Designing a nanobody against a DUF2147 domain

The binder covers a patch of strands and adjoining loops on a DUF2147 domain-containing protein from Bacteroidota, where aromatic and aliphatic side chains mix with polar and positively charged ones. All structures and outcomes here are computed, and none has been tested in the laboratory.

Target sequence: MKTYEIWPYSLVLVMFGLLPTAAIAQADKLVGVWLNQDKDGRIEIYERANRYFGKIVWLNEPNEPNGQPKRDEKNPDTSLRNRQLLNLILLKNLHYKGENQWDDGSIYDARNGQTYRCKATLRNPSTLDLRGYVGFSLLGRTTTWTRVSY

Starting nanobody: QVQLVESGGGLVQAGDSLRLSCAASGRDANIAFMGWFRQALGKEREFVAVIVAAFDSTYYTDSVKGRFTISRDNAKNTVYLQMNSLKPEDTAVYYCARLRPGNTDSFLKPEAYEYWGQGTQVTVSS

This is the structural model for those sequences.
Amino acid sequence: MKTYEIWPYSLVLVMFGLLPTAAIAQADKLVGVWLNQDKDGRIEIYERANRYFGKIVWLNEPNEPNGQPKRDEKNPDTSLRNRQLLNLILLKNLHYKGENQWDDGSIYDARNGQTYRCKATLRNPSTLDLRGYVGFSLLGRTTTWTRVSY
Amino acid sequence: QVQLVESGGGLVQAGDSLRLSCAASGRDANIAFMGWFRQALGKEREFVAVIVAAFDSTYYTDSVKGRFTISRDNAKNTVYLQMNSLKPEDTAVYYCARLRPGNTDSFLKPEAYEYWGQGTQVTVSS
Repeated sequence: MKTYEIWPYSLVLVMFGLLPTAAIAQADKLVGVWLNQDKDGRIEIYERANRYFGKIVWLNEPNEPNGQPKRDEKNPDTSLRNRQLLNLILLKNLHYKGENQWDDGSIYDARNGQTYRCKATLRNPSTLDLRGYVGFSLLGRTTTWTRVSY
Repeated sequence: QVQLVESGGGLVQAGDSLRLSCAASGRDANIAFMGWFRQALGKEREFVAVIVAAFDSTYYTDSVKGRFTISRDNAKNTVYLQMNSLKPEDTAVYYCARLRPGNTDSFLKPEAYEYWGQGTQVTVSS
């Protein structure tokens, strides 16, 4: 009688416990500070609740000519127009899809107040392709960001 | 408030060309995401073309591809629709519109647009 042959089930349980940890480590490769393609801003990408967000942590021109901080003046919600561009969260809700890809996020363009869908592909540890798009990615634009720090 | 004013419509013969203009004015009158729609007598308003400034990109309904070109002039805050090789089935009232912020995935649908021009009639005789 082989009542103690449950050892195979114990190995299966251990293997299931490791899968979420490996996916989290791969998804977190997006985290860090990135210089945008135009080199006029640095965006810190961070994780919250298994989604990825990005906020402006540096601008090469943070103030208007009159010395006042640049603000979100084009926002379609008038109650938000007084917030500064510095620390603005422009990337939201990117979800890791595997294979160095994140999708289903949004990107806000403060220059015109529009929000687009967003996906990202990590080309290598220091190079990120960020695509803003509409529809099924039929209309969009890809920019290349470079890592400043982890 | 944004105001949109179309112009350039008229009566032409099949094979002719027309250029429509859509001038945007008023507070916050950007042309960042603009579409052209048309409405033939007895029909629903239908999508014709869109221009998205952030992507430097255009998209057209199939029936006008290769004949119509949407473009913009930022200095004049104006969007254009160049209509070549016009056909009788192009006869409609043409409207320009600006997308409601946050409705980018629905750009084919009139309901996604918050500001509309008064329309300009295009009539193409055979």

Residues are numbered sequentially along each chain, not by an antibody scheme. Every edit is to the binder, and each trial is made from and compared with the running best, initially the starting nanobody.

1. What comes of A32Q in CDR1 with L99T in CDR3, where A32 rests against the target's N112 and L99 grazes its Q114? The design ranks lower. Q32 still meets N112, but T99 has no lasting contact. The binder's A54 gains a backbone hydrogen bond to the target's R141, while F33 and A54 leave its Y116 and D105 loses a hydrogen bond to its G135. The losses may outweigh the gain.

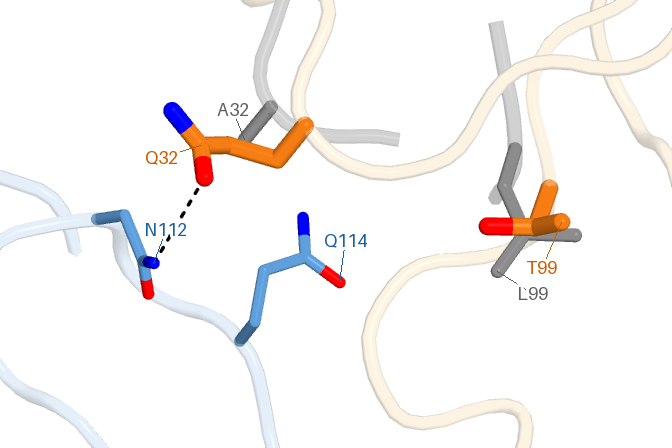
A32Q and L99T near the target's N112 and Q114, with old side chains gray, new ones orange and target residues blue. These views use one predicted model apiece and draw its polar contacts as dashes; some don't hold up in repeat predictions, and the text doesn't count them.

2. Binder residues F33 in CDR1 and T104 in CDR3 both touch the target's Y116, and T104 also touches V134. How do F33I and T104P fare together? They rank higher and become the running best. I33 meets the target's Q114, while P104 lies along T115, Y116 and R117 and forms a backbone hydrogen bond with G135. CDR2 trades some contacts for others, with V52 reaching the target's V134 and L139 and A54 bonding to its R141. Proline may hold CDR3 in a fitting shape, though either edit could contribute.

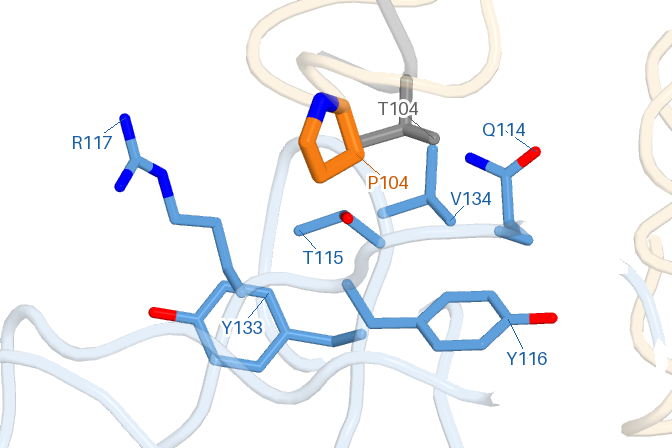
T104P beside target residues Q114 to R117, Y133 and V134.

3. F55 in CDR2 sits against the target's Y116, G132, G140 and R141, and the binder's L99 brushes V134. What follows from F55R with L99G? The design ranks far lower, and no reliable placement on the target is predicted. Arginine would bring positive charge near R141 in place of a flat, nonpolar ring, and glycine might loosen CDR3. Either could be responsible.

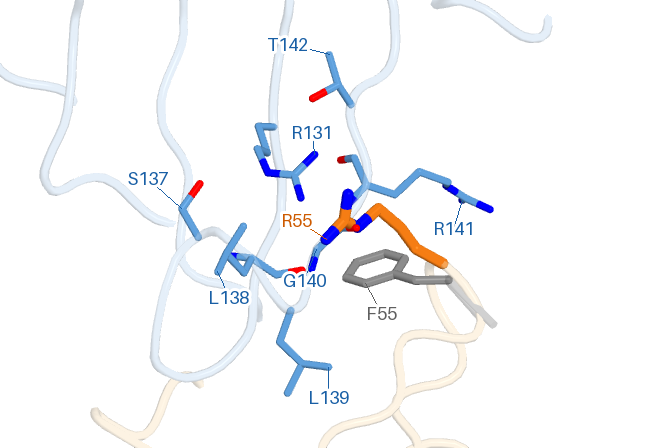
F55R laid onto the earlier design's pose, near the target's L139, G140 and R141.

4. The binder's A32 now only skims the target's N112. What does A32H do? It ranks higher and is carried forward. H32 lies against both N112 and Q114, although the binder's P101 loses a backbone hydrogen bond to Q114. The polar ring probably suits these amide side chains. Length alone may not suffice, since glutamine in trial 1 reached just N112.

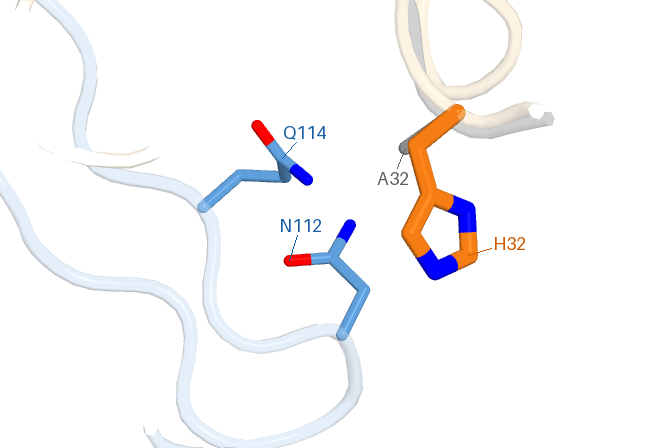
A32H with the target's N112 and Q114.

5. What about A54M with P101Y? The binder's A54 bonds through its backbone to the target's R141, while P101 in CDR3 touches P76 and shares a backbone hydrogen bond with T115. This pair ranks lower. M54 keeps its bond and adds no contact, and Y101 still touches P76 but loses the bond to T115. Proline may have been helping to position the backbone.

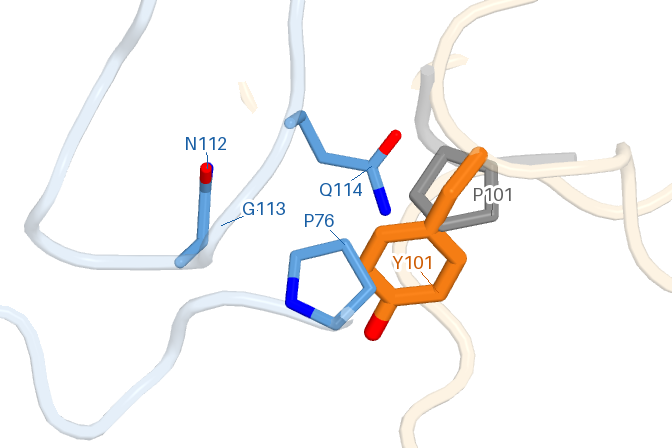
P101Y near the target's P76 and N112 to Q114.

6. In CDR3, P104 lines the target's T115 to R117 and bonds to G135, while F107 covers its V134, G135, F136 and L139. Where do P104A and F107Y leave the design? It ranks far lower. A104 keeps the bond but trades the strand contacts for V134, and Y107 loses F136. The binder's Y59 also leaves F136, and P101 loses its bond to T115. A looser loop or a hydroxyl on a nonpolar patch could explain this.

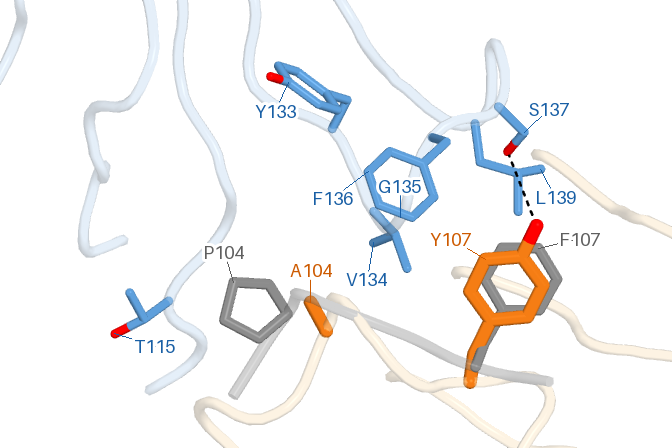
P104A and F107Y beside the target's T115, V134, G135, F136 and L139.

7. D28 in CDR1 forms a salt bridge with R81 on a target helix, and the binder's P101 meets P76 and T115. How does D28Y with P101L compare? The result ranks lower. Y28 makes no persistent contact, and the binder's H32 slips off the target's Q114. L101 retains proline's contacts and adds a backbone hydrogen bond to Q114. The lost charge pair is a plausible cause, though it is not tested alone.

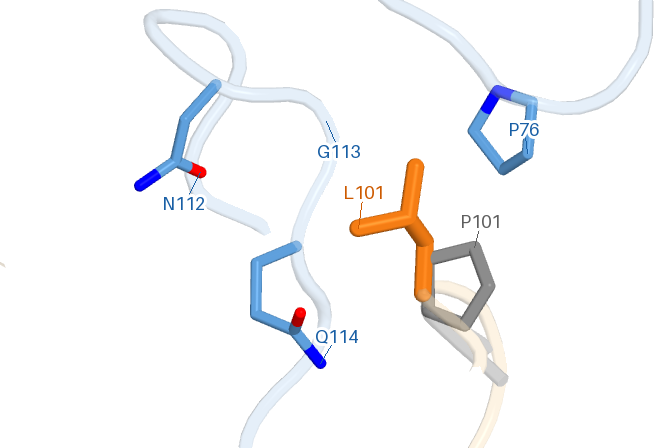
P101L near the target's P76 and N112 to Q114.

8. D105 in CDR3 forms a salt bridge with the target's R117. What is the effect of D105S? The ranking is about level, and the running best keeps D105. Serine only brushes R117 and G135, so the bridge seems to contribute little, perhaps because water competes for both charges.

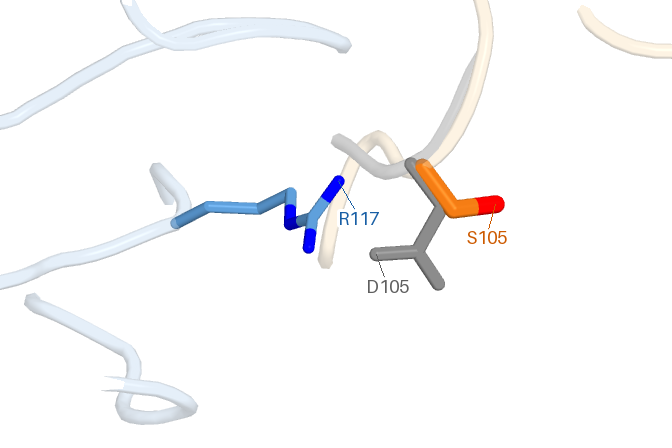
D105S next to the target's R117.

9. How does the design respond to Y59L, at a CDR2 position that leans on the target's F136? It ranks lower. L59 meets the target's L139 instead, and the binder's P104 gains V134 but loses R117. Leucine is hydrophobic, yet it probably lacks the reach and flat face that let tyrosine meet F136.

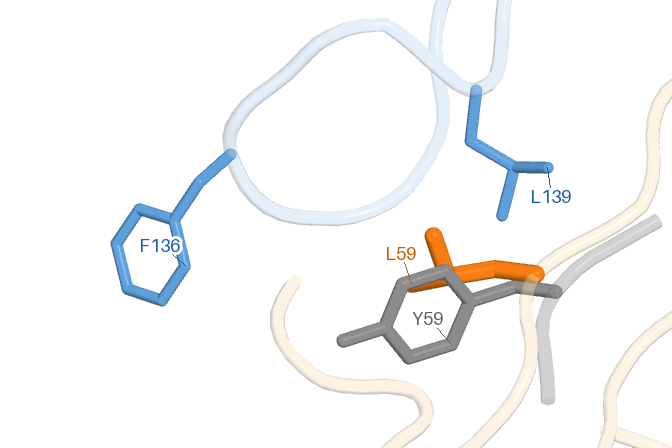
Y59L with the target's F136 and L139.

10. In CDR2, S57 lightly touches the target's L139 and G140, and T58 grazes L139. What happens with S57E and T58G? The pair ranks far lower. E57 presses against L139, while G58 remains marginal. The binder's Y59 loses F136, P101 its bond to T115, and P104 its contact with R117. A charge beside leucine, or a more flexible backbone, may disturb the wider fit.

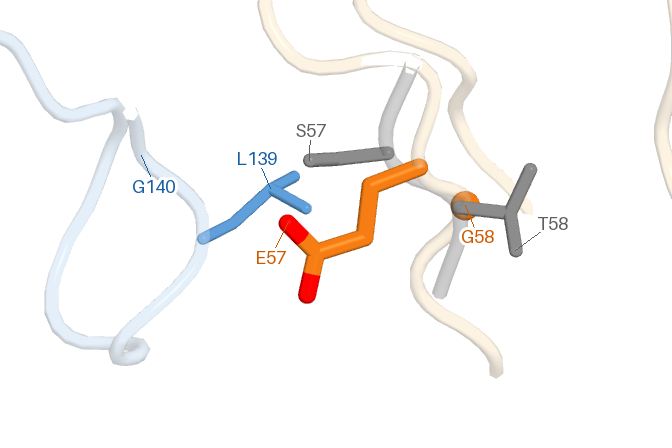
S57E and T58G near the target's L139 and G140.

11. Where does P101F rank on its own, replacing the proline that touches the target's P76 and bonds to T115? Lower than the running best. F101 spreads over P76, G113 and Q114 but loses the backbone bond, so added contact does not compensate. Leucine kept that bond in trial 7, and the common thread at this position may be the loss of proline's rigidity.

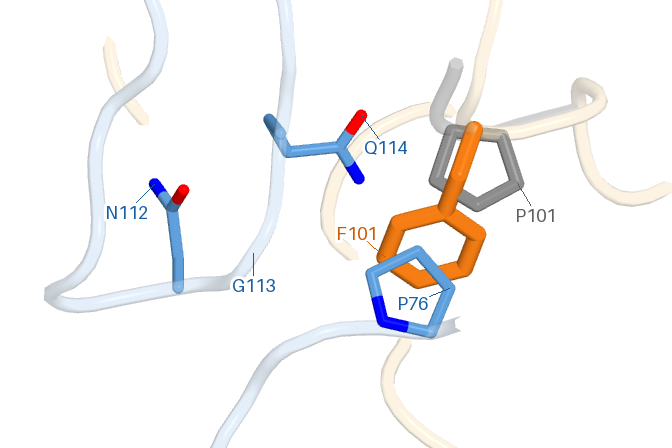
P101F against the target's P76, G113 and Q114.

12. The binder's F55 contacts the target's Y116, G132, G140 and R141, and Y59 contacts F136. What results from F55H with Y59F? Together they rank far lower. H55 retains only G140 and R141, while F59 leaves F136 and just skims L139. Also gone are the binder's V52 contact with V134, A54 bond to R141 and D105 salt bridge. As in trial 3, a more polar residue may suit position 55 poorly, though both trials include a second edit.

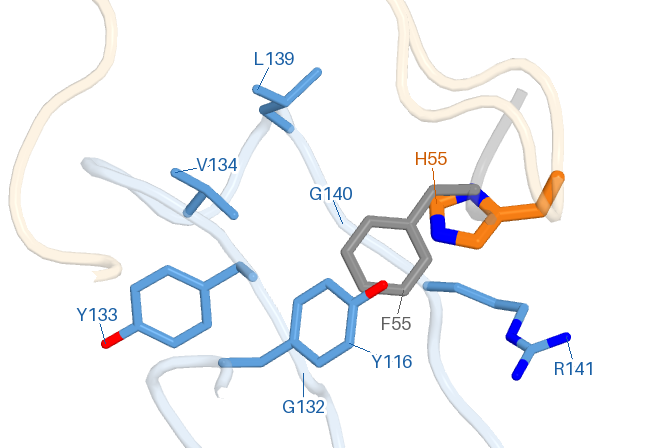
F55H among the target's Y116, G132, G140 and R141.

13. S106 in CDR3 makes only glancing contact with the target's G135. What does S106I bring? A lower ranking. Isoleucine finds no stable partner, and the binder's P104 gains the target's V134 but loses T115. The branched side chain may shift the loop without burying itself.

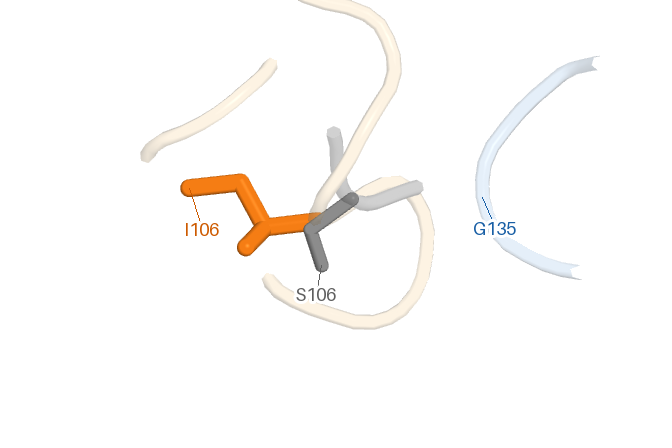
S106I near the target's G135.

14. A53 in CDR2 has no regular contact with the target, and G102 in CDR3 grazes its T115. How do A53V and G102S turn out? They rank higher and join the running best. V53 still stays off the target, and S102 lightly touches P76 and T115. The contacts do not explain the gain, though either edit might steady its loop.

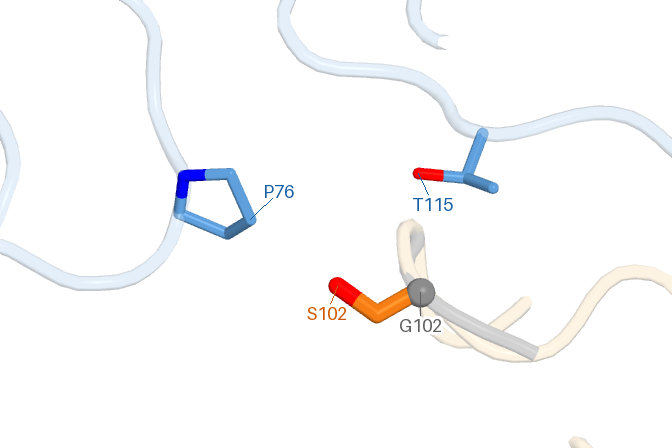
G102S near the target's P76 and T115.

15. The binder's I33 rests on the target's Q114. What difference does I33S make? The design ranks far lower. S33 loses that contact, and the binder's P104 comes away from T115, Y116 and R117, despite new contacts from S57 and Y59 to L139 and from N103 to T115. Isoleucine's bulk probably supports CDR3 as well as meeting the target.

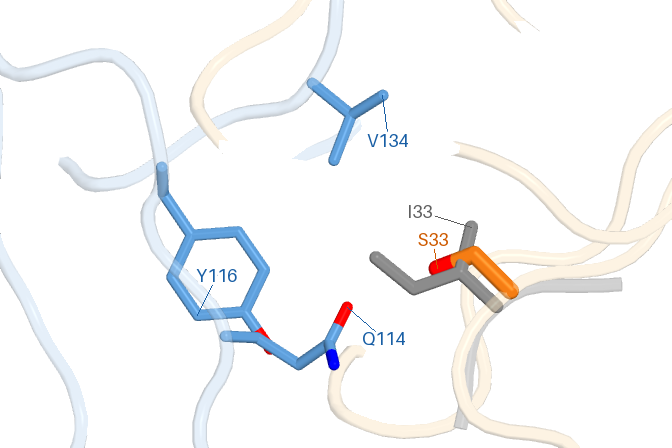
I33S with the target's Q114, Y116 and V134.

The overall best carries A32H, F33I, A53V, G102S and T104P. It ranks far higher than the start, and its interface is predicted with confidence.

Final nanobody: QVQLVESGGGLVQAGDSLRLSCAASGRDANIHIMGWFRQALGKEREFVAVIVVAFDSTYYTDSVKGRFTISRDNAKNTVYLQMNSLKPEDTAVYYCARLRPSNPDSFLKPEAYEYWGQGTQVTVSS

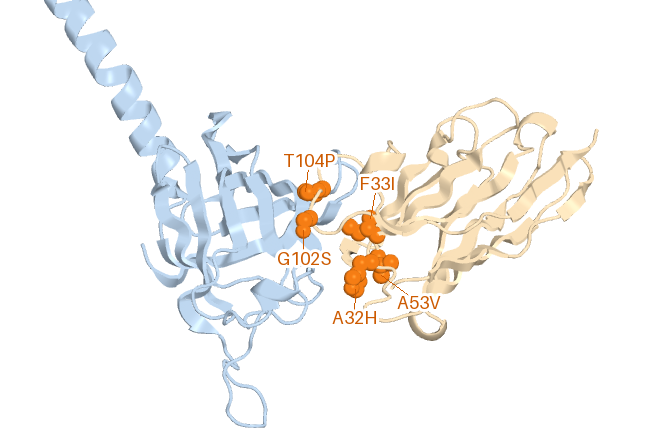
The final complex, with the target pale blue, the binder pale orange and side chains that differ from the start as orange spheres.

The predictions favor a binder that covers the target's Q114 to R117 strand and V134 to R141 stretch with closely fitting, largely nonpolar side chains. In CDR1, they favor histidine at 32 against N112 and Q114, nonpolar bulk at 33, and probably an acid at 28 for R81. In CDR2, they favor phenylalanine at 55 between Y116 and R141, and tyrosine at 59 against F136. In CDR3, they favor prolines at 101 and 104, whose backbones bond to T115 and G135, and phenylalanine at 107 over V134, F136 and L139. Valine at 53 and serine at 102 are supported only as a pair, and the charge at 105 appears dispensable.

The predictions argue against serine at binder position 33, leucine at 59, and larger side chains at 101 or 106. On the evidence of paired edits only, they also discourage polar or charged residues at 55, glutamate at 57, and glycine at 58 or 99.